Reading a minibinder interface on a Cyanidiaceae polyketide cyclase family protein

The starting design is an 80-residue minibinder that lays three helices against a strand-rich face of its target, a polyketide cyclase/dehydrase and lipid transport protein from Cyanidiaceae (possibly just one domain of it). All structures and binding effects here are predictions, not measurements.

Target sequence: MPTATYSTLIHADFDDIWGMLLDKVQQPQKWMPGVERVELSEVGASNPSSNSEKWERCVWFQDGSLVRERITIDEANRAIVVEPLNDQRYTGYVSTVLLRCPVAGHALGAHVLVRTLDFRAKRRLTDEEIAQGEVMASKVKESILALKYEAESHEEGGG

Starting design: DDDKEERADEILNKFFQKLFQKLSGKSLRYLFKILRLFSNEFFFKFIRSLAKITNEDEIDDHLEEYLKEVEKLLKDLDDD

Structure prediction before any mutation:
Amino acid sequence: MPTATYSTLIHADFDDIWGMLLDKVQQPQKWMPGVERVELSEVGASNPSSNSEKWERCVWFQDGSLVRERITIDEANRAIVVEPLNDQRYTGYVSTVLLRCPVAGHALGAHVLVRTLDFRAKRRLTDEEIAQGEVMASKVKESILALKYEAESHEEGGG
Amino acid sequence: DDDKEERADEILNKFFQKLFQKLSGKSLRYLFKILRLFSNEFFFKFIRSLAKITNEDEIDDHLEEYLKEVEKLLKDLDDD
């Protein structure tokens, strides 16, 4: 069962970090290779989305594949949860949570980003599918550190 | 300074790995209840206390005690 959790400290503006997380949800073509088209539709569009913002994201890739995901954006808790909708191998979620670190002593004036991948098999998987799940889990740390680097580069500004 | 931040980063990593391992297979509703605890003053006090730990044996003991408190708070939130 592919599971992984990693956290990191990020020395950047809290609202800037949150904005980057939202941008990656809304504009996956900016960082995902091979994206041809993106659609984002609010679930329950007949009602105002004043509470829990739930979206369905469809990403069409140039190789003809389609990925459908349910995305929950919880602004109050600064959490984004992504659930695969059309994956035949796995069910579960990837969560990303941004935590405000209190400004005590400024030496730890960093915020905490936590990402968790928690998938479960939907059926018996082939060895190849098991290996694919482990690769997905192994990239959680890499993905969080890439965001940290990007966010802190904006704050550094030259030095 | 940099050593203290690296140590805090490692401690937080261990804490979140253990916490989310306990949450594995739980519902998303349960996950969101946990997330409310992270905006709580209790969590911020815990983070500051972690930065002062210098003995690795103390780290494990503190993490175990903290996880017990988190489970108590989660149980109280479920009852509310």

Helix 1 follows the target's first strand, with binder Phe16 and Phe20 reaching across to target Val114 and Thr116. Helix 2 covers target Val81, Tyr93 and Val97, and helix 3 meets the loop around target Pro102. Each round makes substitutions in the binder and is compared with the parent sequence, the best design so far.

1. Q: What happens to binding with glutamine in place of Phe32 and aspartate in place of Phe44? A: It likely stays put, so the parent sequence stands. In helix 2, Gln32 gives up the ring's contacts with target Thr72, Asp74 and Val81, while Asp44 in helix 3 keeps target Pro102 but loses Arg100. Neither ring seems essential in this pose.

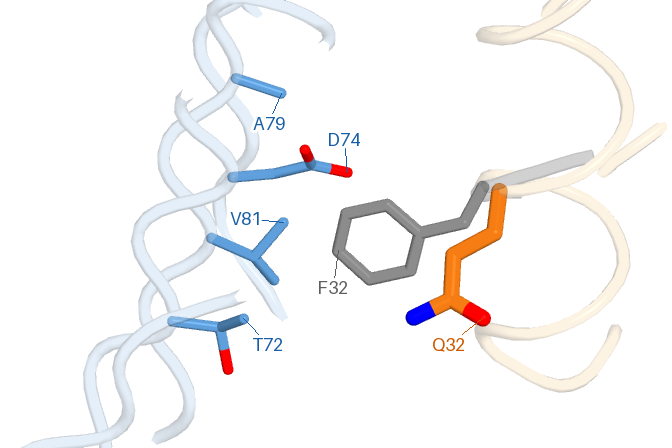
Glutamine in place of Phe32 near target Thr72, Asp74 and Val81, with the old side chain gray, the new orange and target residues blue. These views use one predicted model apiece and draw its polar contacts as dashes; the description keeps to bonds found in a majority of the models.

2. Q: True or false: arginine in place of Ser24, with glutamate in place of Ser39, changes binding very little. A: False; predicted binding improves, and both are carried forward. These loop residues now reach further. Arg24 turns a hydrogen bond with target Asp118 into a salt bridge and touches Thr3. Glu39, where serine had no steady partner, lies against target Leu99 and hydrogen-bonds to Arg100's backbone. The pose also shifts, so credit cannot be divided.

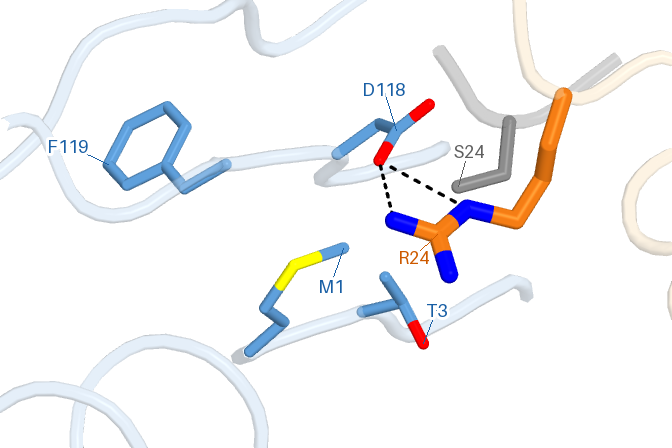
Arginine in place of Ser24, with target Thr3 and Asp118.

3. Q: What would you expect from methionine in place of Phe16 and phenylalanine in place of Leu28? A: Expect weaker binding, probably; the parent sequence stays. Met16 keeps target Ser7 and Val114 but loses Leu99, suggesting that a flexible chain fills this greasy patch less well. Phe28 adds bulk over target Val81 and Tyr93 without finding new partners.

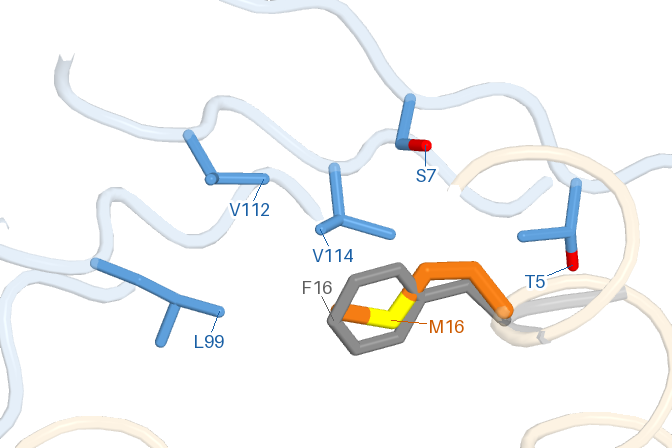
Methionine in place of Phe16, with target Ser7, Leu99 and Val114.

4. Q: What happens with threonine in place of Glu5 and glutamine in place of Phe16? A: Binding likely goes down, and neither is kept. The shorter residue 5 loses its hydrogen bond to target His11 and its contact with Leu9. Gln16 hydrogen-bonds to target Thr5 but leaves Leu99, perhaps a poor exchange for hydrophobic packing.

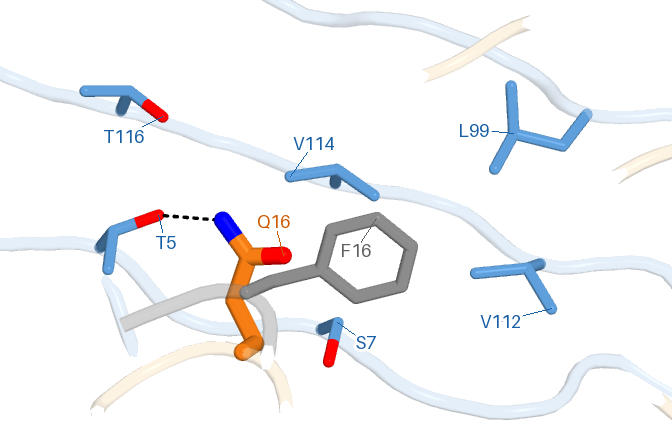
Glutamine in place of Phe16, with target Thr5, Leu99 and Val114.

5. Q: True or false: methionine in place of Gln17, with arginine in place of Glu41, matters little. A: False; modelled binding deteriorates, and both are dropped. Methionine lacks the amide that hydrogen-bonds to the backbone of target Thr5, a plausible cost. In helix 3, Glu41 only grazes target Pro102 and Val103, and arginine finds no lasting partner.

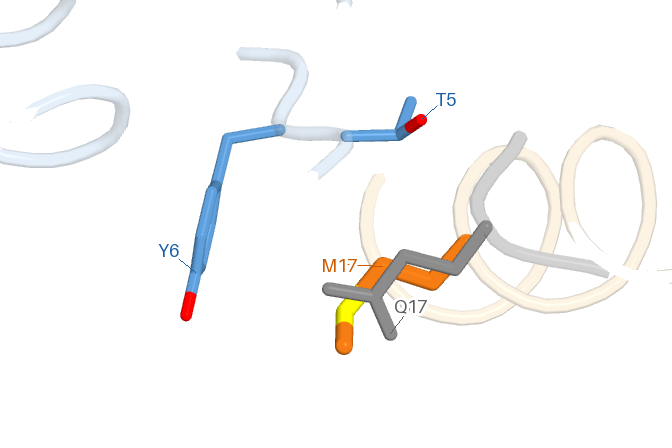
Methionine in place of Gln17, with target Thr5 and Tyr6.

6. Q: What would you expect from methionine in place of Ala8 and leucine in place of Arg36? A: Weaker binding, most likely, so the parent sequence stands. Met8 gains packing against target Leu9 and Leu108. Leu36 still touches target Asn77 but cannot donate arginine's hydrogen bond to its backbone, which may outweigh that gain.

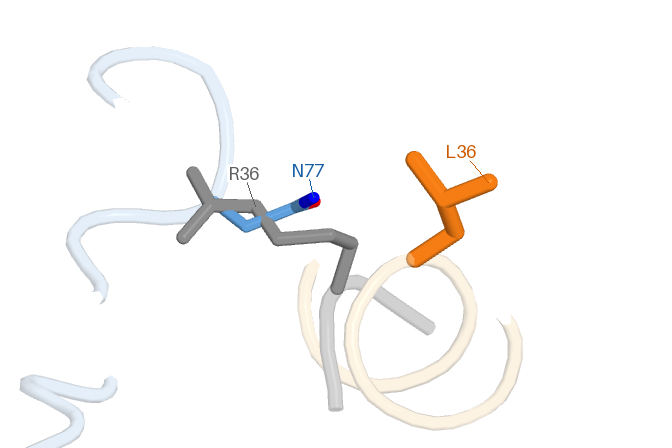
Leucine in place of Arg36 beside target Asn77, with the old binder laid onto the new pose.

7. Q: What happens with asparagine in place of Gln17 and tryptophan in place of Phe20? A: Binding likely holds level, and neither is adopted. The shorter amide preserves the hydrogen bond to target Thr5. Trp20 keeps target Thr5 and Thr116 and trades Val114 for Asp118, so a larger ring apparently fits.

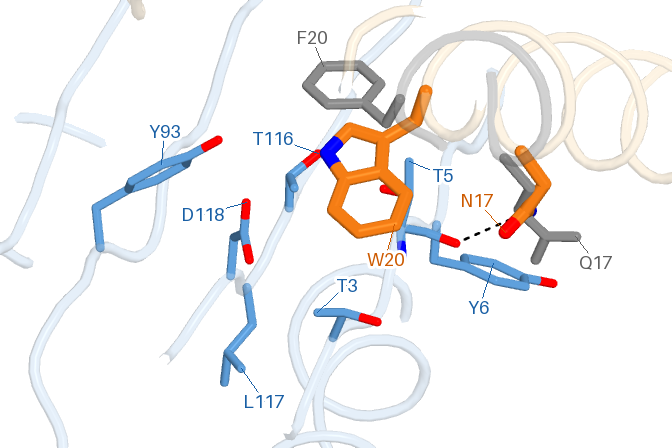
Asparagine in place of Gln17 and tryptophan in place of Phe20, with target Thr5, Thr116 and Asp118.

8. Q: True or false: phenylalanine in place of Gln17, with threonine in place of Phe44, has little effect. A: False; predicted binding worsens, and both are discarded. Phe17 loses the hydrogen bond to target Thr5. Phe44 by now contacts target Cys101, Pro102, Ala107 and Val112, of which threonine keeps only Pro102. Either loss could matter, and the pose moves too.

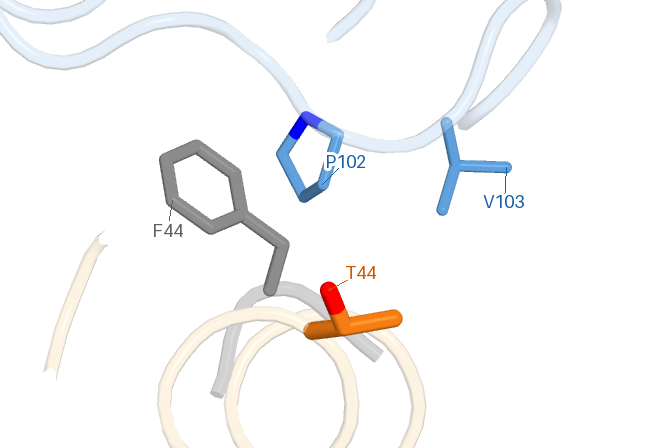
Threonine in place of Phe44 near target Pro102 and Val103, with the old binder laid onto the new pose.

9. Q: What would you expect from threonine in place of Asn13 and glutamine in place of Glu39? A: Probably weaker binding; the parent sequence stays. Thr13 retains helix 1's hydrogen bonds to target Ser7 and bonds with its side chain too. The uncharged Gln39, however, leaves target Leu99 and Arg100, which looks like the costlier change.

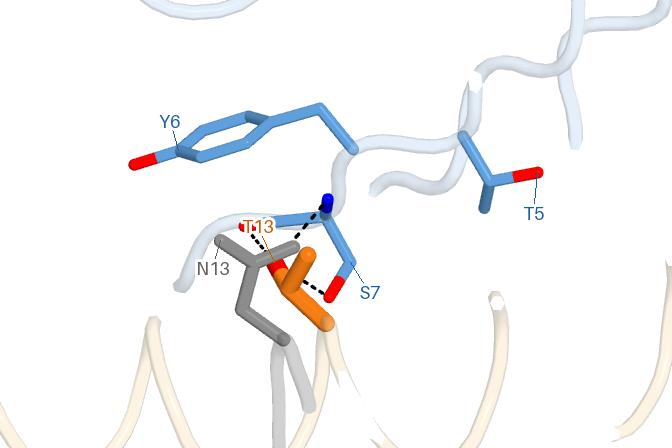
Threonine in place of Asn13, with target Tyr6 and Ser7.

10. Q: What happens with asparagine in place of Glu41 and tryptophan in place of Arg48? A: Binding likely stays about the same, and neither is kept. Asn41 settles against target Pro102. Trp48 keeps target Leu108 but loses arginine's hydrogen bond to the His106 backbone. This edge of the interface seems tolerant.

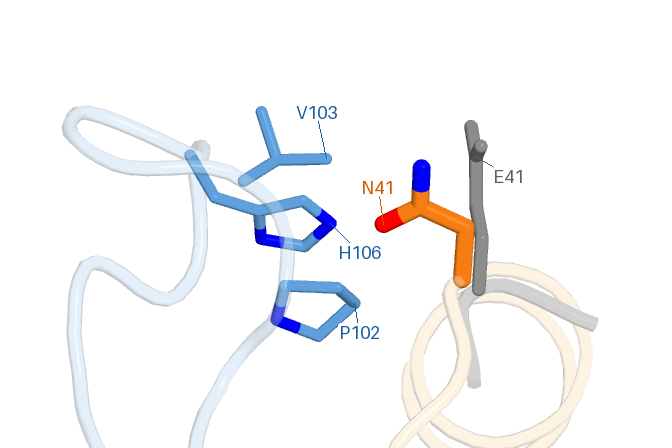
Asparagine in place of Glu41, with target Pro102 and Val103.

11. Q: True or false: glutamate in place of Leu28, with methionine in place of Arg36, barely alters binding. A: False; computed binding deteriorates, and both are dropped. Glu28 forms a salt bridge with target Lys54, but abandons Val81 and Tyr93 and sits near the like-charged Glu83. Met36 lets go of target Asn77. The pose shifts, also breaking binder Arg24's salt bridge, so several losses may contribute.

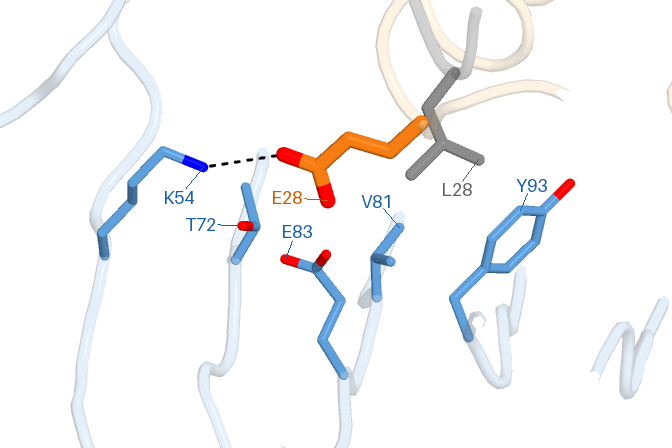
Glutamate in place of Leu28, with target Lys54, Val81, Glu83 and Tyr93.

12. Q: What would you expect from histidine in place of Phe20 and leucine in place of Phe44? A: Weaker binding is likely, so the parent sequence stands. His20 hydrogen-bonds to target Asp118 but loses Thr5 and Val114, while Leu44 merely brushes the target's loop. Both changes give up packing, a possible explanation.

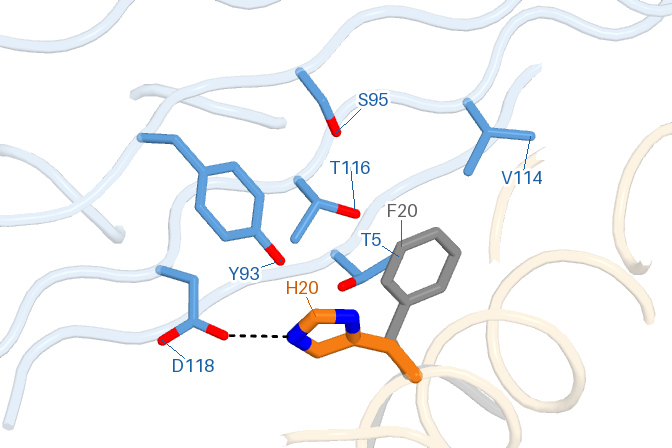
Histidine in place of Phe20, with target Thr5, Val114, Thr116 and Asp118.

13. Q: What happens with valine in place of Phe16 and leucine in place of Phe32? A: Binding likely falls sharply, and neither is kept. Val16 no longer reaches target Leu99 or Val114. Leu32 keeps target Ala79 but loses Asn77, Val81 and Val97. Since round 1 tolerates losing the ring at 32, position 16 is the stronger suspect.

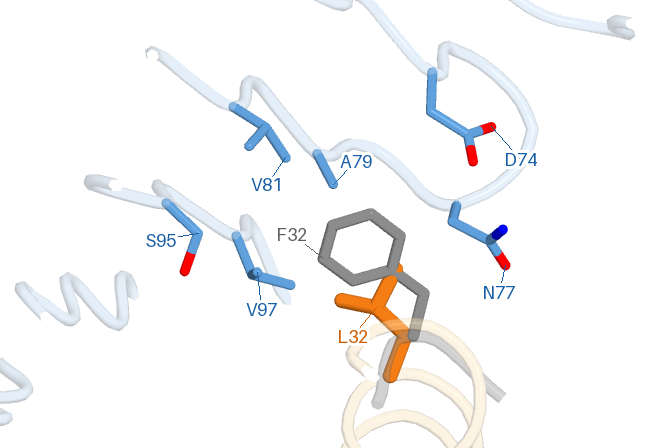
Leucine in place of Phe32, with target Asn77, Ala79, Val81 and Val97.

14. Q: True or false: tyrosine in place of Asp9, with serine in place of Gln17, changes little. A: False; predicted binding deteriorates greatly, and both are discarded. Tyr9 rests on target Thr8 without aspartate's hydrogen bond to the Leu9 backbone, and Ser17 seems too short to bond with target Thr5. Helix 1 thus loses polar anchors at both ends of the strand.

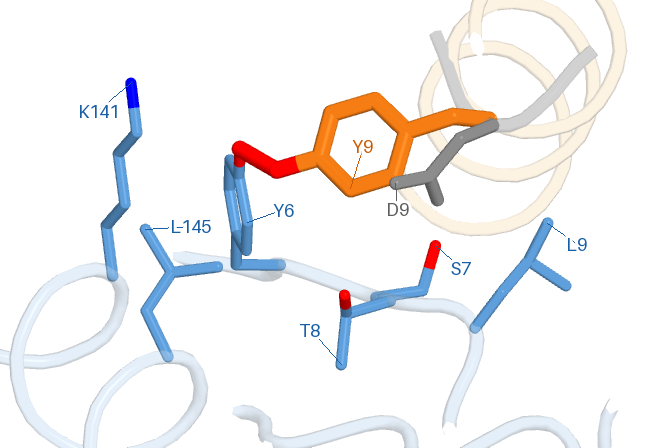
Tyrosine in place of Asp9, with target Thr8 and Leu9.

15. Q: What would you expect from asparagine in place of Gln17 and lysine in place of Arg36? A: Expect stronger binding, probably; both join the parent sequence. Asn17 keeps the bond to target Thr5. Lys36 keeps the bond to target Asn77, adds one to Leu98's backbone and touches Leu99. Bridging those backbones may help, though lysine is not tested alone.

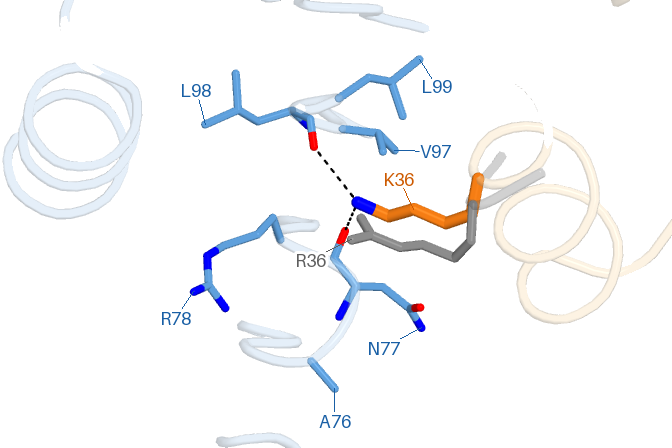
Lysine in place of Arg36, with target Asn77, Leu98 and Leu99.

16. Q: What happens with histidine in place of Phe20 and valine in place of Leu28? A: Binding likely goes down, and the parent sequence stays. His20 retains target Thr5, Thr116 and Asp118, and Val28 retains target Val81 and Tyr93. These contacts do not explain the decline, although histidine is more polar than the ring it replaces.

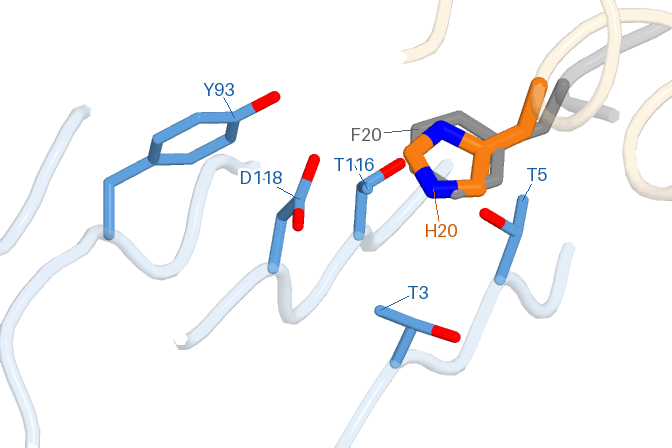
Histidine in place of Phe20, with target Thr5, Thr116 and Asp118.

17. Q: True or false: valine in place of Leu28, with isoleucine in place of Phe32, makes little difference. A: False; modelled binding improves, and both are carried forward. Val28 holds target Val81 and Tyr93, while Ile32 keeps Asn77 and Ala79 but releases Val81, Ser95 and Val97. Binder Leu31 gains target Tyr93, and binder Arg24 loses its salt bridge. Smaller side chains may seat helix 2 better, but the contacts leave the reason uncertain.

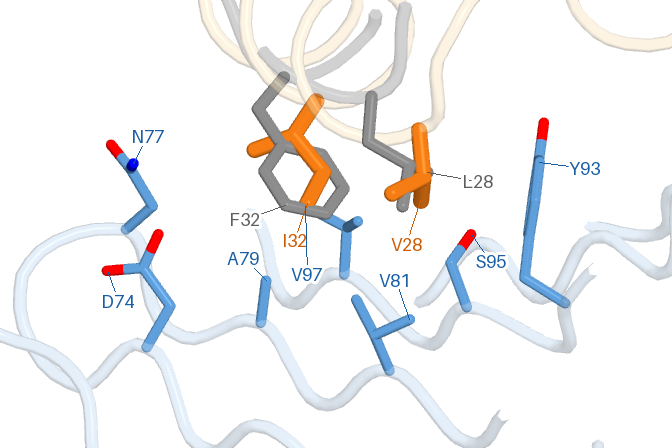
Valine in place of Leu28 and isoleucine in place of Phe32, with target Asn77, Ala79, Val81 and Tyr93.

18. Q: What would you expect from glutamate in place of Asp9 and aspartate in place of Glu39? A: Much weaker binding, probably, and neither is kept. Glu9 retains its bonds to target Thr8 and Leu9 and adds Tyr6, while Asp39 retains target Leu99 and Arg100. Binder Leu12 and Asn13 lose backbone hydrogen bonds to target Ser7, but the contacts hardly account for so large a fall.

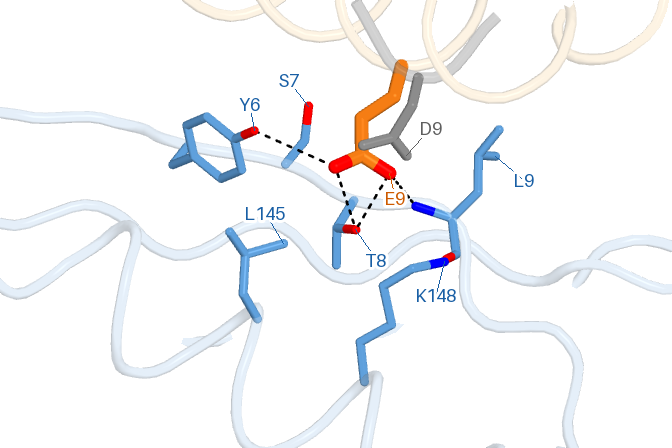
Glutamate in place of Asp9, with target Tyr6, Thr8 and Leu9.

The best design comes from round 17 and is predicted to bind far better than the start, with a confidently modelled interface. It carries Asn17, Arg24, Val28, Ile32, Lys36 and Glu39.

Final design: DDDKEERADEILNKFFNKLFQKLRGKSVRYLIKILKLFENEFFFKFIRSLAKITNEDEIDDHLEEYLKEVEKLLKDLDDD

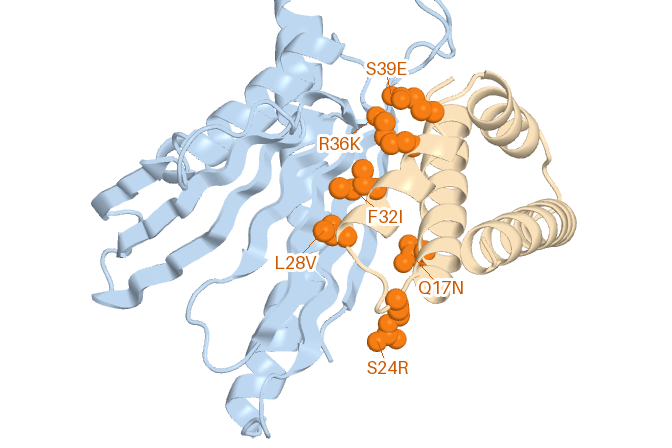
The whole final complex, with the target pale blue, the binder pale orange and side chains that differ from the start as orange spheres.

What does this target want? Because substitutions come in pairs, each preference is an inference. Along the target's first strand, the predictions favor hydrogen-bonding partners: aspartate at binder position 9, Asn13, and an amide at 17. Beside them, they favor phenylalanine at 16 over target Val114 and a large hydrophobic ring at 20 over target Thr116. In helix 2, they favor compact Val28 and Ile32 together, and lysine at 36 for the backbones of target Asn77 and Leu98. Arg24 and Glu39 are favored as a pair, and Phe44 suits the target's Pro102 loop in the final pose.

The predictions argue against shrinking position 16 or making it polar, removing the amide at 17, and placing histidine at 20, an acid at 28 or a nonpolar side chain at 36. Even swapping the acids at 9 and 39, which preserves charge, is predicted to cost heavily.